A nanobody against a helix-turn-helix protein from Phyllobacteriaceae

We start with a nanobody that sits against the helices and connecting loops of a helix-turn-helix protein from Phyllobacteriaceae, holding on mainly through CDR2 and CDR3. Nobody has measured binding here: every structure and every effect comes from a structure prediction model.

Here is the target, possibly one domain of a larger protein: MAKGRLSADMRDVERPSHRAEAGRWLRQKREAAGLTQRELAEKVGVLYYTYISQVELGQGKIIPERWPAWAEALDVHPRIFSMKMLQSYEPFAYKMIFGDDELQ

And here is the starting binder: QVQLVESGGGVVQPGRSLRLSCAASGFTVSSSSMGWYRQAPGKQRELVAYIYKYTGATRYADSVKGRFTISRDNSKNTMYLQMNSLKPEDTAVYYCARAGYSINSPKYWGQGTQVTVSS

Modelled complex:
């Protein structure tokens, strides 16, 4: 008689679609603002523009302390920017704050 | 309560310089995103220069890069636009403005000061 505990999830849950989607969104806002990656790095106070590239490819995250500068530079309302970042980087917290109405 | 008052406009010959001032009251210039915009007759208002409040970084329209410099004096609560090597196409009414959240949607505007560059 077999009991079905056949696998441990060996994969850490990766969210490449959330971070990649956020990265594409960030690139779109940068391009709409008329900024190169180097110009954006200057405007947000980041030393290396390759960090901008990594974030846009979904291979990094923007720490919350920097969100205000990024929202300003990308010409995005700070509430909208913050919700997008939270959705991408902290999807569990996002759902708890803004999620569906099934919770009582 | 928020006021922005521009000064320093005038008529000058091509190649000369002017410095515009924007005296602010009701808020602190050093902690605000602010810029200079201009409107030539028959044209849309356009950004000239901007200071981002969170980093202090600046941005310039391509047409003025290397010739214009935005700055501020916190002790006088005043923003400046140093305009060097003026050209006839710089002729416009110049406005200072304080942004809300967007460089493209300033919340408060000054009355404007006329700059005319003619030979």
């Amino acid at each position: 008689m077999a009991k079905g505990r056949l696998s441990a999830d060996m994969r850490d849950v990766e969210r490449p679609s959330h971070r990649a989607e956020a990265g594409r969104w960030l690139r779109q806002k940068r391009e709409a603002a008329g900024l190169t990656q180097r110009e954006l790095a200057e405007k947000v106070g980041v030393l290396y523009y390759t960090y901008i590239s990594q974030v846009e490819l979904g291979q990094g995250k923007i720490i919350p302390e920097r969100w205000p500068a990024w929202a300003e530079a990308l010409d995005v309302h700070p509430r909208i920017f913050s919700m997008k970042m939270l959705q991408s980087y902290e999807p569990f917290a996002y759902k708890m704050i803004f999620g569906d109405d099934e919770l009582q | 309560q928020v006021q922005l008052v521009e000064s320093g406009g005038g008529v000058v010959q091509p190649g000369r310089s002017l410095r515009l001032s924007c005296a602010a009251s009701g808020f602190t210039v050093s902690s605000s995103s602010m810029g200079w915009y201009r409107q030539a007759p028959g044209k849309q208002r356009e950004l000239v220069a901007y200071i981002y409040k969170y980093t202090g970084a600046t941005r310039y329209a391509d047409s003025v890069k290397g010739r214009f410099t935005i700055s501020r004096d916190n002790s006088k609560n005043t923003m400046y636009l140093q305009m060097n090597s003026l050209k006839p196409e710089d002729t416009a009414v110049y406005y200072c403005a304080r942004a809300g959240y967007s460089i493209n949607s300033p919340k408060y505007w000054g009355q404007g000061t006329q700059v005319t560059v003619s030979s």

Numbering runs sequentially along each chain, with no antibody scheme. In the binder's CDR2, Y52 lies against target K43, E72 and A73, while Y54 covers target P68, A69 and E72. Binder T55, A57, T58 and R59 gather around target K43. From CDR1, S33 hydrogen-bonds to target E72. In CDR3, Y101 rests on target V76, H77 and P78, while S102, I103 and N104 hydrogen-bond to target D75. Each mutant is built on, and compared with, the best design so far, which we call the current lead.

For the binder carrying A57→S/S102→G/K107→R, predicted association with the target is favored over the starting design. The new hydroxyl at 57 hydrogen-bonds to target E42 and K43. Glycine at 102 gives up a hydrogen bond to target D75, but binder Y101 now packs against that aspartate and N104 adds a backbone hydrogen bond to it, so perhaps CDR3 settles closer. Position 107, also in CDR3, makes no lasting contact either way. We cannot divide the credit, and all three substitutions go forward.

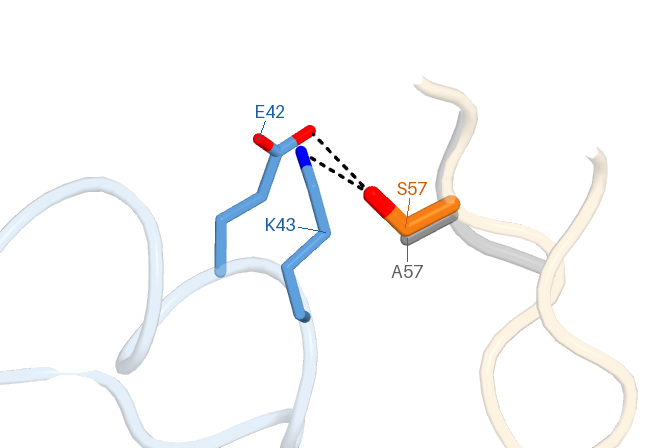
A57→S beside target E42 and K43, with the old side chain in gray, the new one in orange and target residues in blue. Each close-up shows one of several predicted models, with close polar atoms joined by dashes; only those that persist from model to model count as bonds in the text.

The binder bearing G102→K is predicted to underperform the current lead. Lysine might seem a natural partner for target D75, yet it only grazes it, much as glycine does. Meanwhile binder Y101 and N104 lose their contacts with that aspartate, suggesting that the long side chain disturbs its neighbors. We keep glycine.

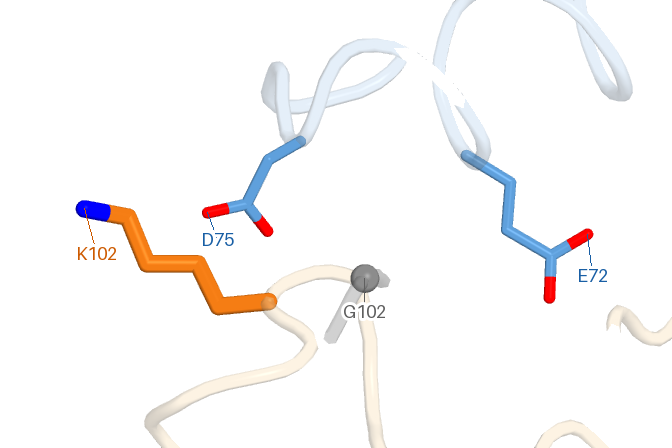
G102→K beside target E72 and D75.

Next is S33→D/Y52→H/G102→Y, whose modelled binding is far weaker than that of the current lead. No reliable bound arrangement emerges, so we reason from the old contacts. Aspartate puts a negative charge where serine bonds to target E72, histidine shrinks a packed ring, and tyrosine adds bulk near target D75. Any of these could be responsible, and none is kept.

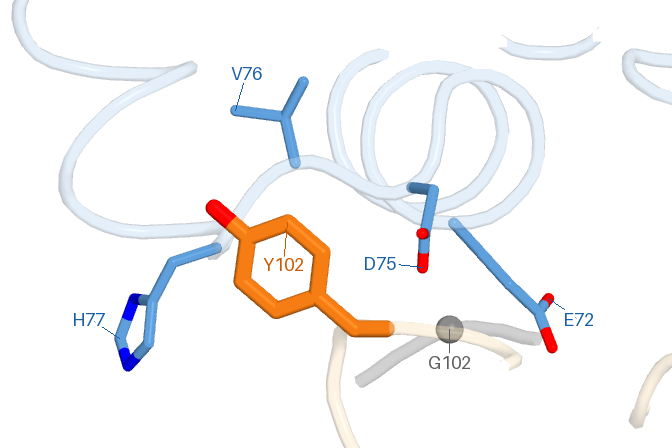
G102→Y laid onto the lead's pose, with target E72, D75, V76 and H77.

Swap in S33→K/S57→H/T58→D and we end up with a much weaker predicted binder, which cannot be placed with confidence. The serines that bond to target E72, E42 and K43 give way to larger residues that may not fit. Binder T58 reaches target K43 through its backbone, so an acidic side chain there need not gain anything. The lead stands.

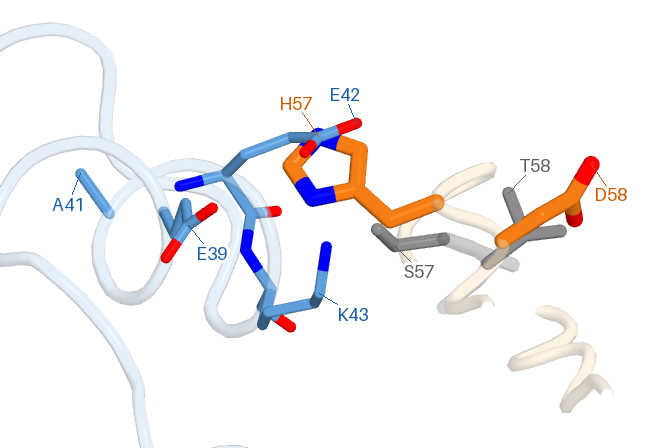
S57→H and T58→D overlaid on the lead's pose, near target E39, E42 and K43.

For I51→K/Y52→R/I103→R, the computed verdict is a severely impaired binder, with no trustworthy pose. In the lead, I51 only brushes target E72, but Y52 packs between target K43, E72 and A73, and I103 lies against target D75. Nearby acids do not guarantee that positive charges will help, and losing hydrophobic packing may cost more than they return. We leave these behind.

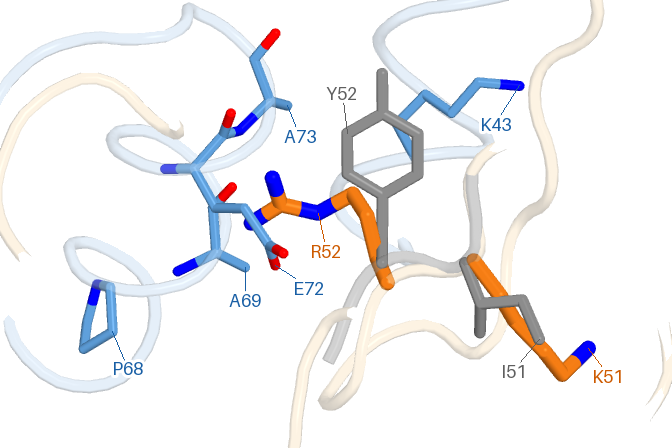
Y52→R and I51→K superimposed on the lead's pose, with target K43, E72 and A73.

Taken as a pair, S57→A/N104→S is expected to bind more tightly than the current lead. Alanine gives up the hydrogen bonds to target E42 and K43 but still packs on the lysine. Serine at 104 preserves both backbone and side-chain hydrogen bonding to target D75, with less packing. The contacts do not explain the gain, though they suggest the hydroxyl at 57 is dispensable. This mutant becomes the lead.

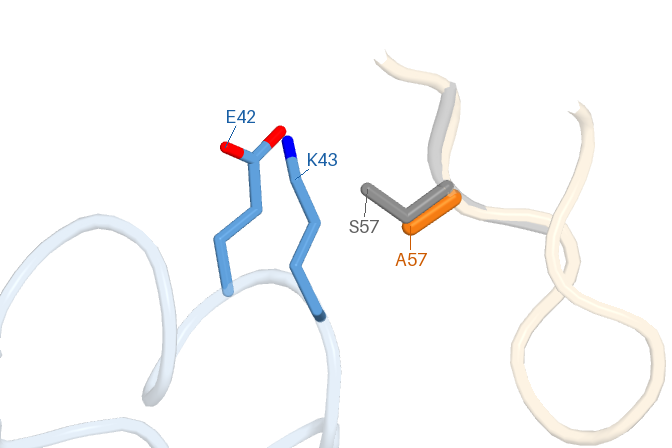
S57→A beside target E42 and K43.

With S33→G, modelled association is favored over the current lead. This CDR1 position loses its hydrogen bond to target E72 and now scarcely reaches it. Removing the side chain may leave more room around a glutamate that CDR2 also engages, but that is an inference. The substitution comes alone, so it earns the credit, and we carry it forward.

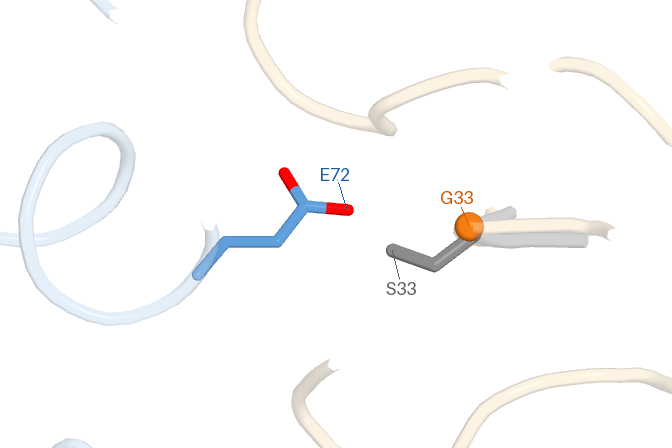
S33→G beside target E72.

The binder bearing K53→A/G102→S/S104→N underperforms the current lead by a wide margin in the prediction. In CDR2, position 53 keeps its backbone hydrogen bond to target E72. Serine at 102 regains a hydrogen bond to target D75, but position 104 loses its backbone bond there, and binder Y101 stops packing on target D75 and V76. This roughly reverses the earlier CDR3 rearrangement, although the missing lysine may also matter. The lead is unchanged.

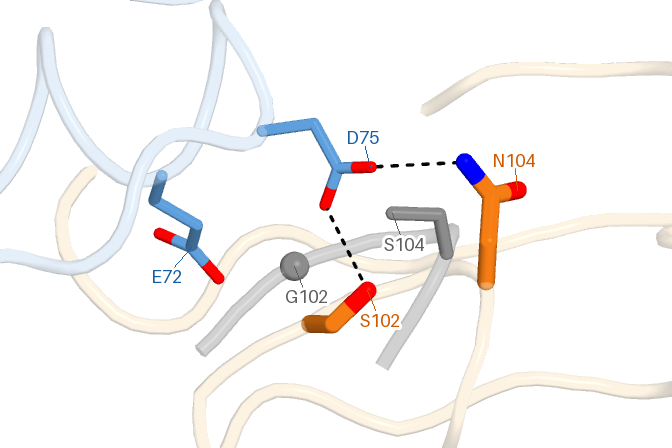
S104→N and G102→S beside target E72 and D75.

Now consider Y101→I, whose predicted binding is weaker than that of the current lead. Isoleucine still covers the target loop at D75, V76 and H77, but no longer reaches P78. Aromatic rings often stack well on proline, and a shorter, branched side chain probably cannot span this patch. Tyrosine stays.

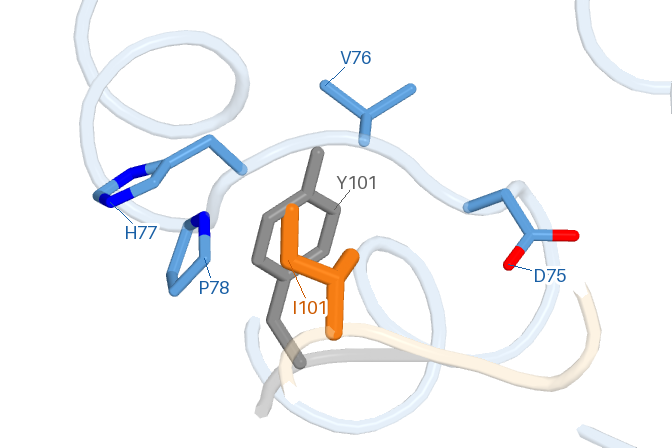
Y101→I beside target D75, V76, H77 and P78.

Swap in T55→S and the binder ends up far weaker in the model, without a dependable pose. Threonine hydrogen-bonds to the backbone of target K43 and packs against K43 and V44. Serine retains the hydroxyl and lacks only a methyl group, so that methyl likely supplies important packing or holds the hydroxyl in position. We keep threonine.

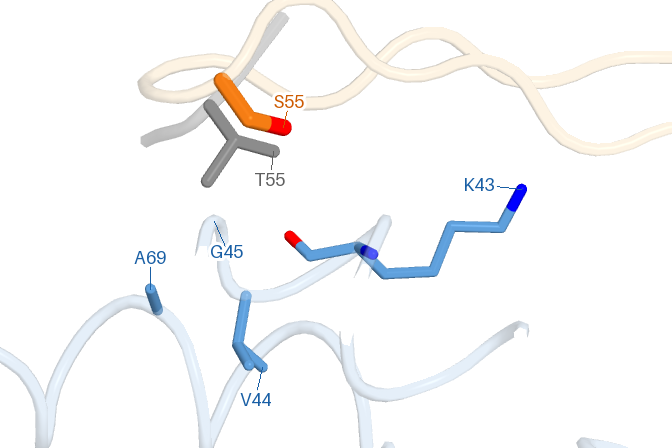
T55→S laid onto the lead's pose, with target K43, V44, G45 and A69.

For A57→Y/S104→R, the predicted verdict is a greatly impaired binder. Tyrosine extends the packing from target K43 to E42. Arginine keeps the backbone bond to target D75 and trades serine's side-chain hydrogen bond for packing and a salt bridge. These richer contacts do not explain the loss; the bulk may carry a cost we cannot see. Neither substitution is retained.

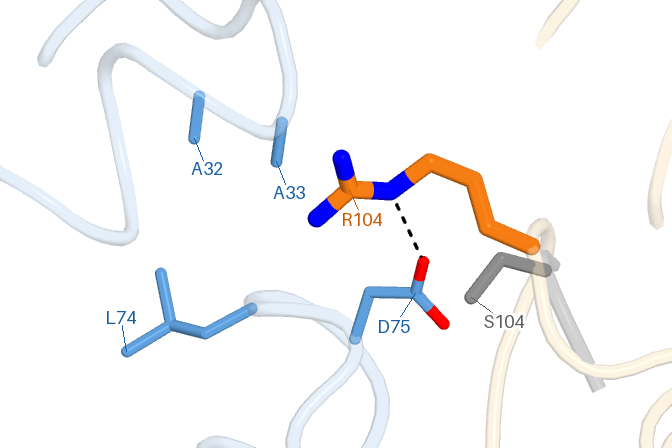
S104→R among target A32, A33, L74 and D75.

Taken together, Y52→T/Y54→W/I103→L is expected to bind far less tightly than the current lead, and its placement is uncertain. Threonine removes the ring lying on target K43, E72 and A73, while tryptophan enlarges the one on target P68 and A69. Leucine changes the branching of a residue whose backbone bonds to target D75. Poorer shape matching is plausible, and the lead stays.

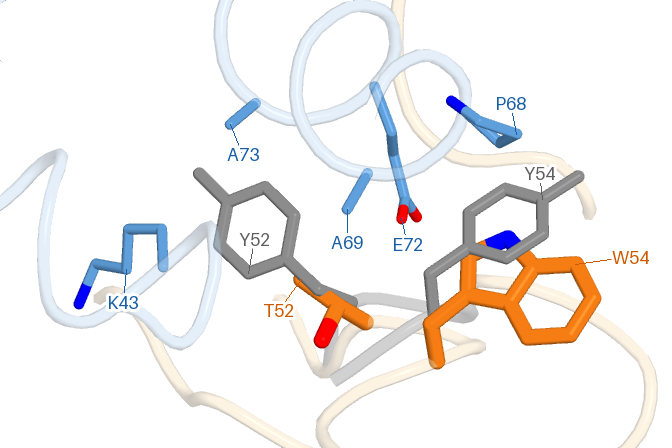
Y54→W and Y52→T overlaid on the lead's pose, with target K43, P68, A69, E72 and A73.

For the binder carrying R59→D/G102→L, computed association is strongly disfavored relative to the current lead, and no convincing complex forms. Arginine donates a hydrogen bond to the backbone of target A33 and lies against L35; aspartate has neither that donor nor that reach. Leucine may also crowd CDR3 near target D75. Both are dropped.

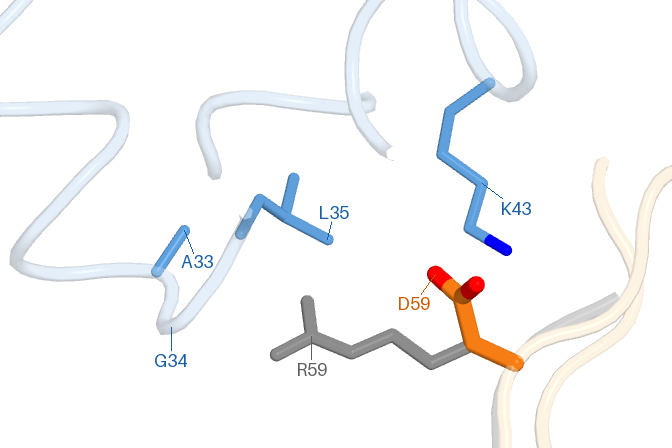
R59→D superimposed on the lead's pose, with target A33, G34, L35 and K43.

The binder bearing Y101→P/I103→L is predicted to fall far short of the current lead, with no settled pose. Proline removes the ring spanning target D75 to P78 and constrains the backbone, which might displace the bond from binder position 103 to target D75. Leucine's share cannot be separated out, and we keep neither.

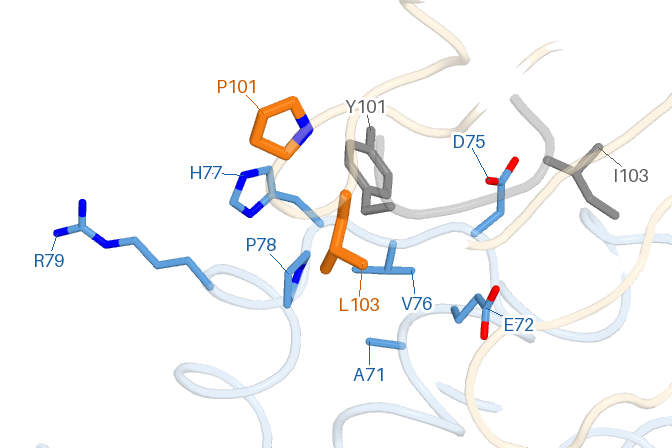
I103→L and Y101→P laid onto the lead's pose, near target D75, V76, H77 and P78.

We turn to Y50→H/T55→D/G102→R, whose modelled binding is much weaker than that of the current lead. It has no credible pose to inspect. In the lead, Y50 of CDR2 hydrogen-bonds to target E72, which histidine may not reach. Aspartate replaces threonine's hydroxyl and methyl with a charge beside the backbone of target K43, and arginine adds bulk at 102. The lead holds.

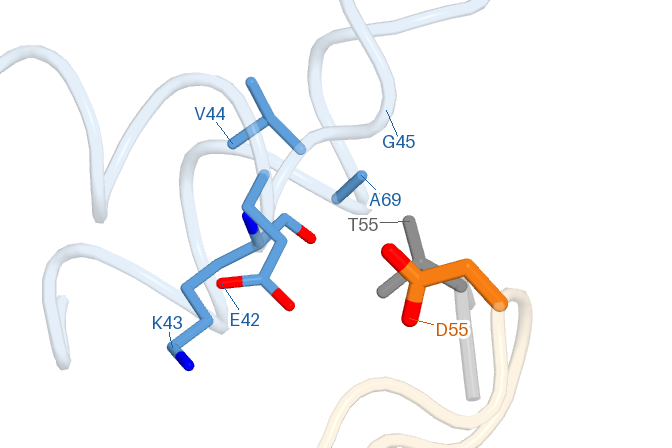
T55→D overlaid on the lead's pose, near target E42, K43 and V44.

Swap in R59→G and we get a weaker predicted binder. The hydrogen bond to the backbone of target A33 and the packing on L35 both disappear, leaving only a faint touch on target K43. The long side chain seems to secure this edge of the interface, so arginine remains.

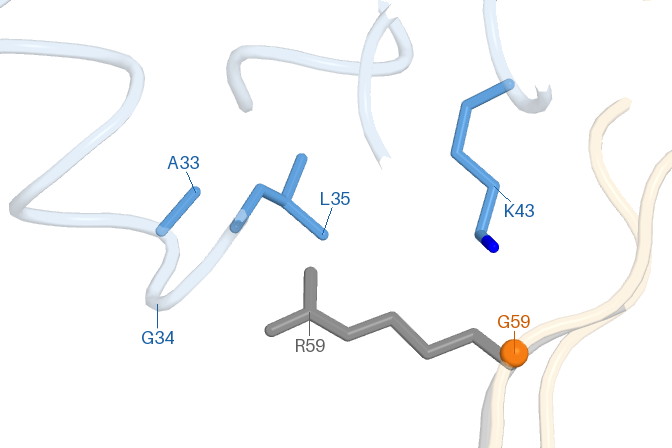
R59→G beside target A33, G34, L35 and K43.

The best design overall carries S33→G/S102→G/N104→S/K107→R. It is predicted to bind far better than the start, with an interface modelled at moderate confidence.

Its sequence is: QVQLVESGGGVVQPGRSLRLSCAASGFTVSSSGMGWYRQAPGKQRELVAYIYKYTGATRYADSVKGRFTISRDNSKNTMYLQMNSLKPEDTAVYYCARAGYGISSPRYWGQGTQVTVSS

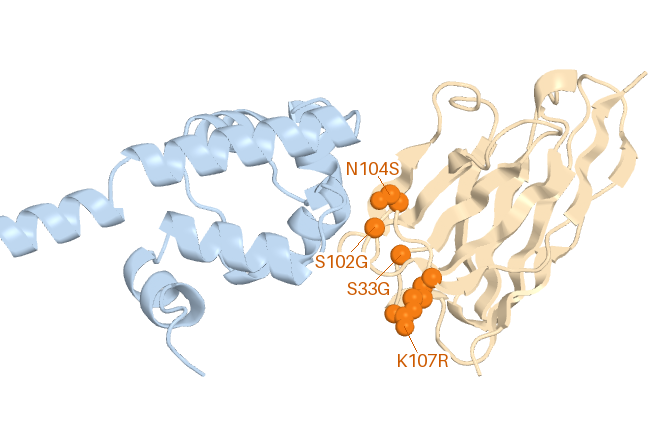
The whole final complex, with the target pale blue, the binder pale orange and side chains that differ from the start as orange spheres.

So what does this target want? On its helices, the predictions favor CDR2 tyrosines at binder positions 50, 52 and 54 around target E72, although none is varied alone. Single substitutions support threonine at 55 against target K43 and V44, arginine at 59 reaching target A33 and L35, and tyrosine at 101 extending to target P78.

Elsewhere the predictions favor small binder residues: glycine at 33 and 102, alanine at 57 and serine at 104, with the backbones of I103 and S104 holding target D75. They argue against bulk or added charge at those small positions, against trimming the side chains that do the packing, and against assuming that another hydrogen bond or salt bridge must make a better design.